# Mutating an antibody Fv against a cold-shock protein

The site on this target, a member of the cold-shock DNA-binding protein family, poses a mixed chemical problem. Its strands expose phenylalanine rings among charged and polar side chains, so a binder has to cover a greasy patch while accommodating groups that are costly to remove from water. All structures and binding outcomes described here are computed, and none is measured.

Target sequence: MATGIVKFFAQDKGFGFITPDAGGPDVFVHISAIGTGSPLQDGQKVSYDVGQDRKTGKSKAENVAVLR

Starting Fv: VH: QVQLVQSGAEVKKPGASVKVSCKASGYSFPGNVMNWMRQAPGQGLEWMGWILEYMEIIKYADKFQGRVTFTLDTSISTAYMELSRLRSDDTAVYYCARDRIGPIIQEYWGQGTLVTVSS VL: DVVMTQSPLSLPVTLGQPASISCRSSQSLLFRNGNNGLHWYLQKPGQSPQLLIYKASNRYSGVPDRFSGSGSGTDFTLKISRVEAEDVGVYYCMQTFQLPFTFGQGTKLEIK

Predicted complex (target, then binder):
Amino acid sequence: MATGIVKFFAQDKGFGFITPDAGGPDVFVHISAIGTGSPLQDGQKVSYDVGQDRKTGKSKAENVAVLR
Amino acid sequence: QVQLVQSGAEVKKPGASVKVSCKASGYSFPGNVMNWMRQAPGQGLEWMGWILEYMEIIKYADKFQGRVTFTLDTSISTAYMELSRLRSDDTAVYYCARDRIGPIIQEYWGQGTLVTVSS
Amino acid sequence: DVVMTQSPLSLPVTLGQPASISCRSSQSLLFRNGNNGLHWYLQKPGQSPQLLIYKASNRYSGVPDRFSGSGSGTDFTLKISRVEAEDVGVYYCMQTFQLPFTFGQGTKLEIK
Repeated sequence: MATGIVKFFAQDKGFGFITPDAGGPDVFVHISAIGTGSPLQDGQKVSYDVGQDRKTGKSKAENVAVLR
Repeated sequence: QVQLVQSGAEVKKPGASVKVSCKASGYSFPGNVMNWMRQAPGQGLEWMGWILEYMEIIKYADKFQGRVTFTLDTSISTAYMELSRLRSDDTAVYYCARDRIGPIIQEYWGQGTLVTVSS
Repeated sequence: DVVMTQSPLSLPVTLGQPASISCRSSQSLLFRNGNNGLHWYLQKPGQSPQLLIYKASNRYSGVPDRFSGSGSGTDFTLKISRVEAEDVGVYYCMQTFQLPFTFGQGTKLEIK
């Protein structure tokens, strides 16, 4: 489980990127990975797991939750 | 500075295909969304669809579904739009336009590519 | 599809005078986060469109402050406080709330 800050979330497209607190590349997040099903907001603090997309093998966030 | 440079004008016959390229410089592929628009002579703008640079998420406008294909070559930072089974009413200037990471929509546009379809 | 209706379609303006362009959508463009998926572009003669205003009211970097956007939901307005010669061209509103994304018909601004 990792933590990071939502760099941006494109409401109109249903995806965004997370800047990891630990550093490294930004992590892709799709709305389907968010437990509430609600879009994220820029600057939100989140927890997530790093997984792989089955079709492309590329990294993505999974089990994304907004932190207080 | 971000630049989008498109391939040159093309003249095609009905029934042919055209493939327009859009080369990006001044930013990293992937992580952005590339949009494609067109504008028939003397007419307004029409959105054709977008492709997410990071993975296989593509949206086509229904009007073009089945005739248009968006692809990427990330090794040369180039996006492609291919339109098949061309008709005379496909004569237009075709634009690529990039969404920047963050709050900006279609911030950078290519110079446009005129595609003329005539018999 | 979301229909975007601009008015007027032709806008002759005297230099130094204000101009106002209306854009109306067939449905609300307001996202739950309070942003509107409505943007304004200018296409100067012989050029590609350029972004002026994004998310209804945010002026893009480098755009003069005589340009402003307002409105929410279904009714949006672009205003130019004092028209200059370089403002000539066709103005488009665009919605990015719902696929397919759609543009207004365009408003041609000319100096009379």

Numbering is sequential along each chain. Binder residues are marked VH or VL, and unmarked residues belong to the target. Each step is compared with the best design so far.

## The K13 pocket and its aromatic edge

Step 1 is VH V33I + VH I101Y + VL T96H. Beforehand, VH V33 rests on K13 and F15, VH I101 on F8, and VL T96 on D12. The combination is a predicted loss for binding. The variant cannot be placed confidently, perhaps because three larger side chains crowd the interface.

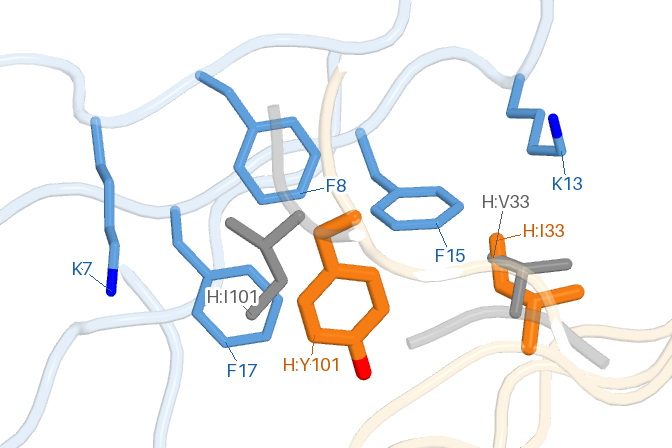
VH V33I + VH I101Y near F8, K13 and F15, with old side chains in gray, new ones in orange and target residues in blue. Each close-up shows one of several predicted models, with close polar atoms joined by dashes; the text follows the consensus of the predictions, so the two can differ.

Step 2, VH D99E + VL R32S, replaces an aspartate salt-bridged to K13 and an arginine that grazes S38. Predicted binding improves greatly, and both mutations are kept. VH E99 holds the salt bridge despite lying near the like-charged D12, and VL S32 hydrogen-bonds to Q11. VH I101 gains K13 and F15, while VH E56 leaves T56. The longer acid, the new hydrogen bond or both may be responsible.

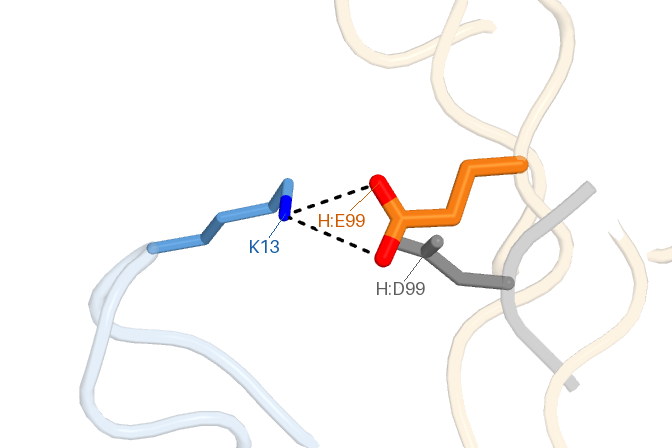
VH D99E beside target K13.

Step 3, VH G31A + VH P103G, alters residues that lightly brush F17 and F8, respectively. Placed in the best design so far, the pair shifts predicted binding unfavorably. VH A31 now meets F17, but VH G103 has no lasting contact and VH I101 loses K13. Trading proline for glycine may loosen CDR-H3.

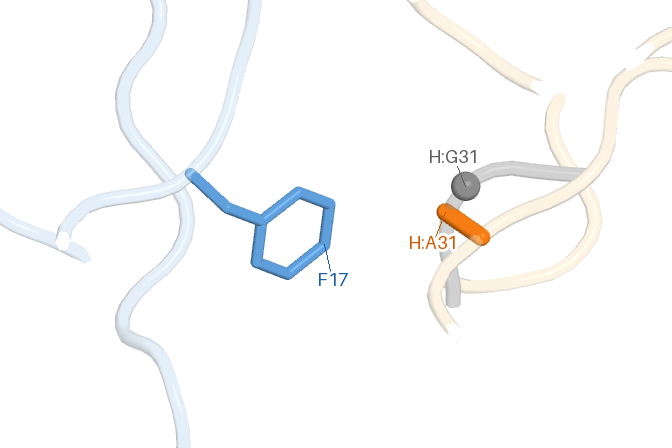
VH G31A beside target F17.

## The Q11 loop and its neighbors

In step 4, VH G31F + VH E99Y + VL N33Q, the old residues respectively skim F17, pair with K13 and touch Q11. Relative to the best design so far, this variant is predicted to bind worse. VH F31 lies against F17, VL Q33 adds Q41 and a hydrogen bond to the L40 backbone, and VL T96 hydrogen-bonds to D12. VH Y99 hardly reaches K13, so the lost salt bridge may outweigh these additions.

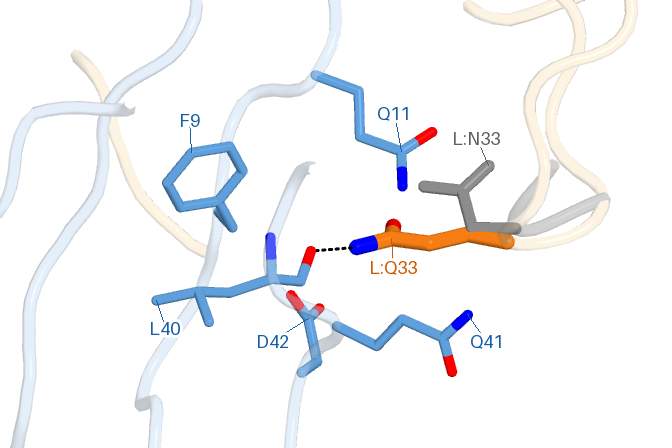
VL N33Q among target Q11, L40 and Q41.

Step 5 brings VH W50E + VH G102M + VL N33L. The tryptophan covers K13 and F15, the glycine grazes F8, and the asparagine touches Q11. The set is predicted to hurt binding severely. No reliable arrangement emerges, though replacing a large ring with a charge beside F15 is a plausible cost.

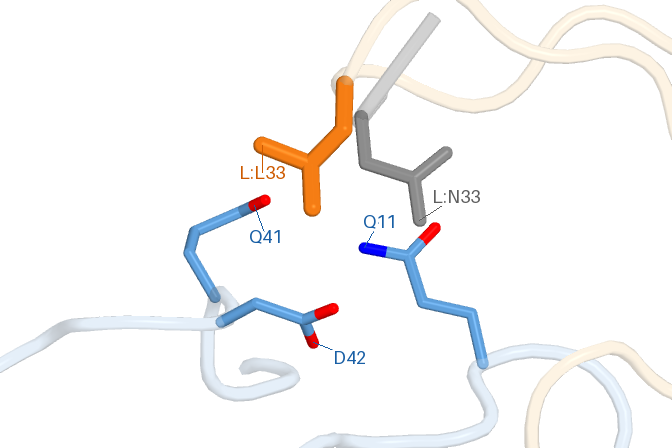
VL N33L, laid onto the earlier design's pose, near target Q11, Q41 and D42.

Step 6, VH V33L + VL F31L, changes the valine on K13 and F15 and the phenylalanine on Q11 and D12. It is a large loss for predicted binding. VH L33 keeps both partners, but VL L31 has no stable contact and VH I101 slips off K13. Leucine may lack the ring's reach across the loop.

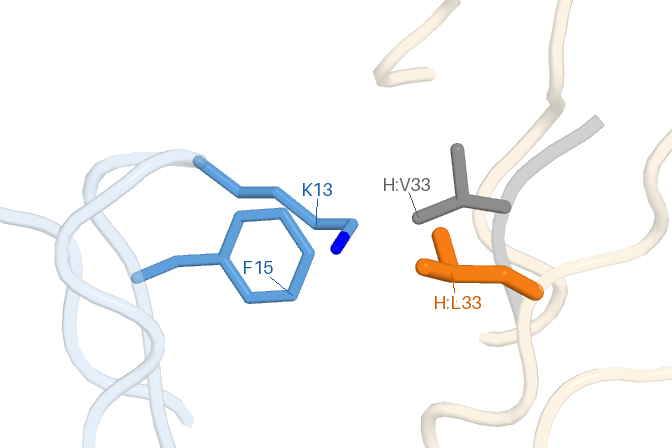
VH V33L beside target K13 and F15.

## The phenylalanine patch and its rim

Step 7, VH P30Y + VL F101L, replaces a proline on F17 and a phenylalanine in marginal contact with D12. For this variant, binding is expected to deteriorate. VH Y30 still meets F17, while VL L101 makes no persistent contact. These small differences do not explain the result.

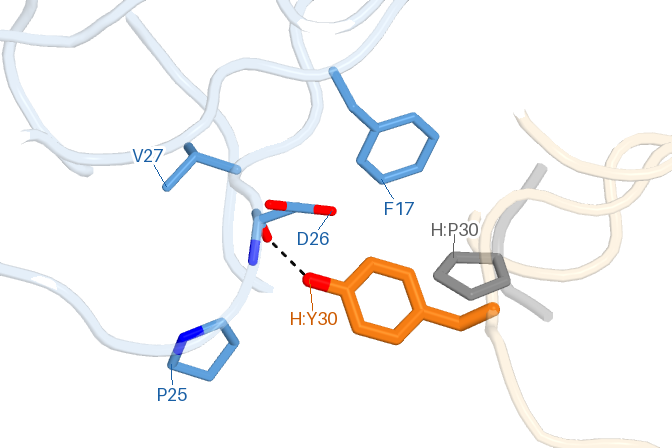
VH P30Y near target F17, P25, D26 and V27.

In step 8, VH G31V + VH I101V, the glycine skims F17 and the isoleucine touches F8, A10, K13 and F15. The pair shifts modelled binding favorably and is carried forward. VH V31 sits against F15 and F17, and VH V101 retains all but A10, although VH Y54 loses its hydrogen bond to the S59 backbone. Compact branched side chains may fit together well over the rings.

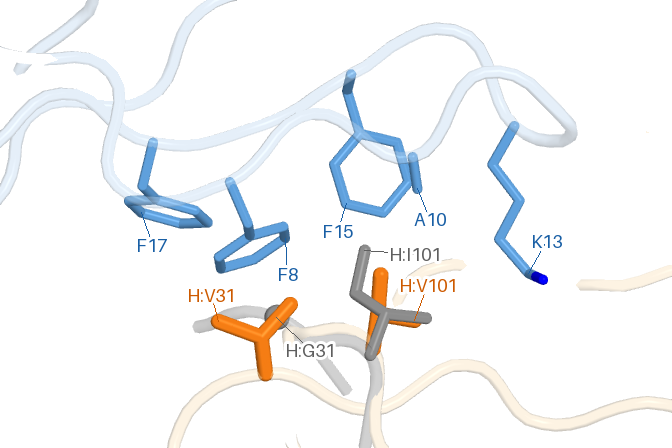
VH I101V + VH G31V with target F8, A10, K13, F15 and F17.

Step 9, VL F31R + VL N33T, changes two neighbors of Q11, the first of which also covers D12. The variant is predicted to bind far worse than the best design so far. Both new residues touch Q11, VL T33 adds Q41, and VH W50 gains F15. However, VL R31 misses D12, VL S32 loses its Q11 hydrogen bond, and VH V101 leaves K13. The ring may help seat CDR-L1.

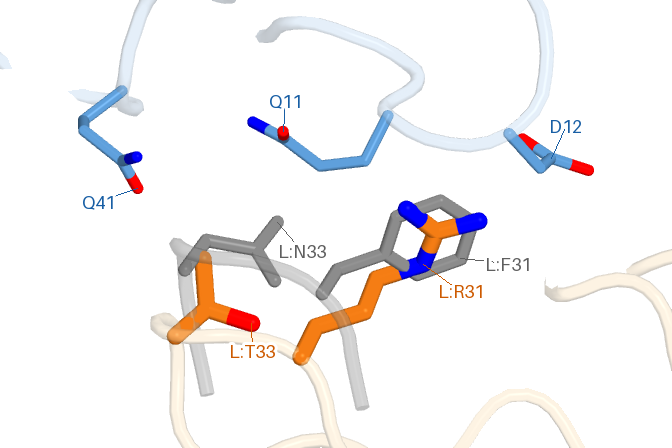
VL F31R + VL N33T near target Q11, D12 and Q41.

Step 10 concerns VH Y54E + VH V101F. The tyrosine contacts F17, F28 and K58, with a backbone hydrogen bond to K58, and the valine contacts F8, K13 and F15. The pair is expected to hurt binding badly. The complex is too uncertain to assign contacts, but lost aromatic packing and crowding in CDR-H3 are both possible causes.

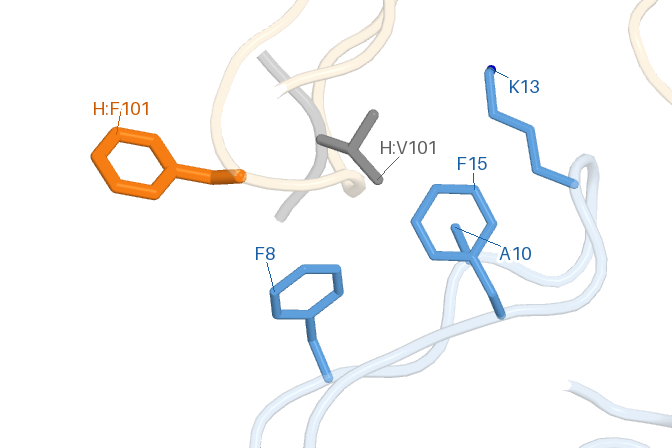
VH V101F near target F8, A10, K13 and F15.

Step 11, VH F29Y + VH I57L, replaces a phenylalanine without a regular target partner and an isoleucine on F28. It is predicted to be roughly binding-neutral and is not kept. VH Y29 stays uninvolved, VH L57 moves to F15 and H30, and VH W50 gains F15, apparently an even exchange of packing.

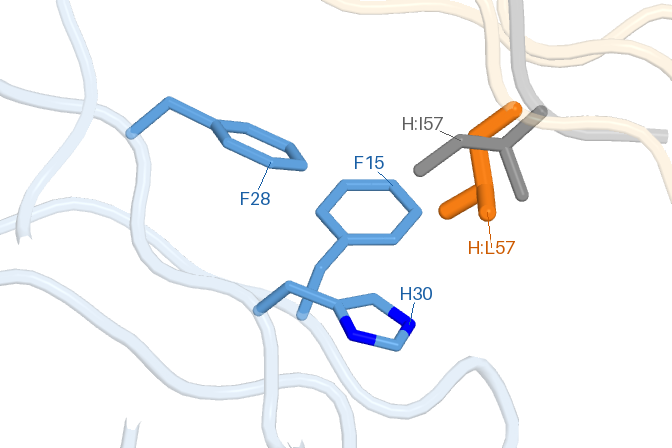
VH I57L among target F15, F28 and H30.

## Around D12, K13 and F15

Step 12 is VH E99R + VL F31Y + VL F101L. The glutamate pairs with K13, VL F31 covers Q11 and D12, and VL F101 brushes D12. Modelled binding deteriorates sharply. VH R99 and VL L101 find no steady partner, and VL Y31 keeps only D12. VH V101 loses K13, and VL S32 its Q11 hydrogen bond. Reversing the charge opposite K13 is a likely contributor.

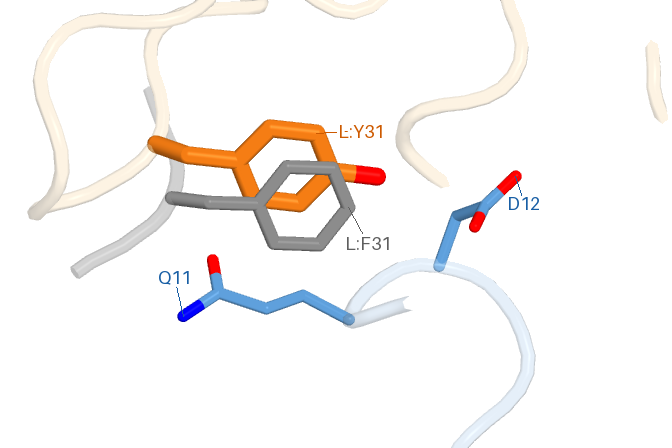
VL F31Y beside target Q11 and D12.

Step 13, VH W50Y + VH E99D + VH V101I, changes three partners of K13, of which the valine also touches F8 and F15. The set shifts computed binding very unfavorably, and no dependable placement results. Two mutations restore residues present in confidently placed designs, which casts suspicion on VH W50Y without isolating it.

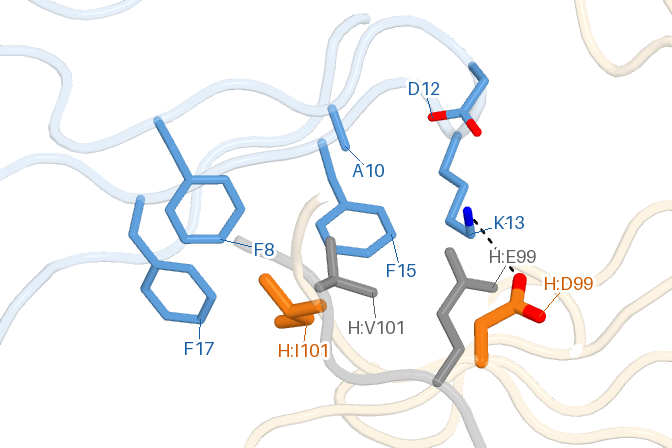
VH V101I + VH E99D near target F8, D12, K13 and F15.

In step 14, VH V31G + VH Q106E + VL Y60A, only the valine has steady contacts, with F15 and F17. This variant is predicted to bind better than the best design so far and replaces it. VH G31 only grazes those rings. VH P30 takes over F17 from VH Y54, which regains its S59 backbone hydrogen bond, and VH V101 leaves F8. The loops may settle differently, or the two mutations without contacts may act indirectly.

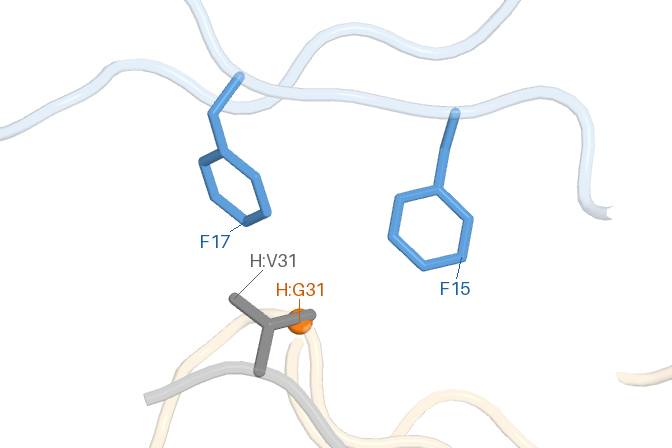
VH V31G beside target F15 and F17.

## F28 and the K58 strand

Step 15 introduces VH M55W + VH E99Y. The methionine lies on F28, D53 and K60, and the glutamate bridges to K13. The pair is predicted to hurt binding greatly. VH W55 trades D53 for K58 and S59, while VH Y54 loses F28 and its S59 bond. VH Y99 hydrogen-bonds to K13 and VL T96 to D12, and VH V101 swaps K13 for F8. Tryptophan may displace its neighbor, and a neutral hydrogen bond may substitute poorly for a salt bridge.

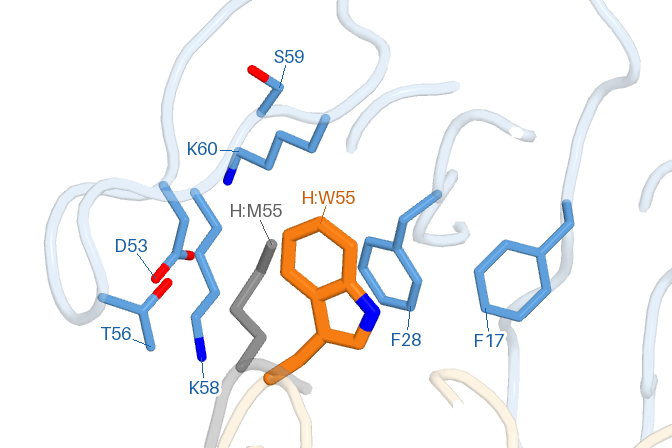
VH M55W among target F28, D53, K58, S59 and K60.

Step 16 is VH Y54K + VL F31N + VL S32L. The tyrosine engages F28, K58 and S59, the phenylalanine covers Q11 and D12, and the serine hydrogen-bonds to Q11. The set is a large predicted loss for binding. VH K54 keeps only K58, and VL N31 and VL L32 merely touch Q11. VL N33 loses Q11, although VL F101 settles on D12. Both edges of the interface seem to weaken together.

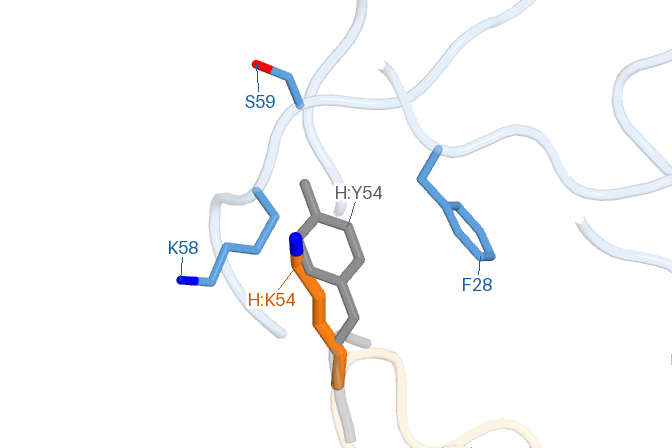
VH Y54K near target F28, K58 and S59.

## The whole interface

The best design overall comes from step 14 and differs from the start by VH D99E + VH I101V + VH Q106E + VL R32S + VL Y60A. It is predicted to bind far better than the start, with a confidently modelled interface.

Its sequence: VH: QVQLVQSGAEVKKPGASVKVSCKASGYSFPGNVMNWMRQAPGQGLEWMGWILEYMEIIKYADKFQGRVTFTLDTSISTAYMELSRLRSDDTAVYYCARERVGPIIEEYWGQGTLVTVSS VL: DVVMTQSPLSLPVTLGQPASISCRSSQSLLFSNGNNGLHWYLQKPGQSPQLLIYKASNRASGVPDRFSGSGSGTDFTLKISRVEAEDVGVYYCMQTFQLPFTFGQGTKLEIK

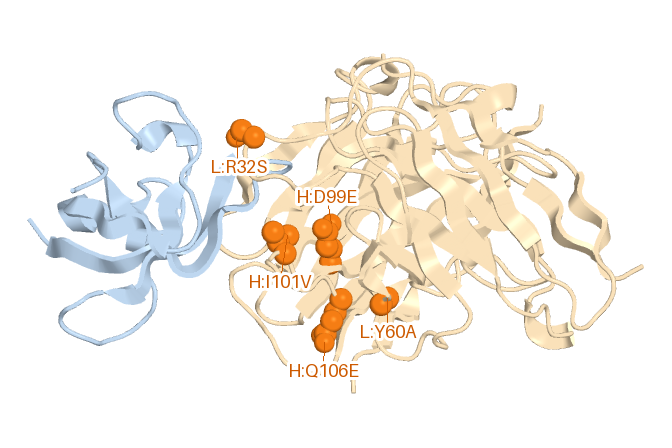
The whole final complex, with the target in pale blue, the binder in pale orange and side chains that differ from the start as orange spheres.

Because every step combines mutations, preferences at single positions are inferences. The predictions favor an acid at VH 99, preferably glutamate, paired with K13 and surrounded by VH V33, VH W50 and a compact aliphatic residue at VH 101. They favor hydrophobic cover for F28 from VH L52, VH Y54, VH M55 and VH I57, with VH P30 on F17 and VH P103 on F8. At the Q11 loop, they favor phenylalanine at VL 31 beside a small hydrogen-bonding residue at VL 32.

They disfavor variants that remove the acid, replace the rings at VH 50, VH 54 or VL 31, or put bulky aromatics at VH 55 or VH 101. Extra contacts elsewhere do not appear to compensate for losing the salt bridge to K13.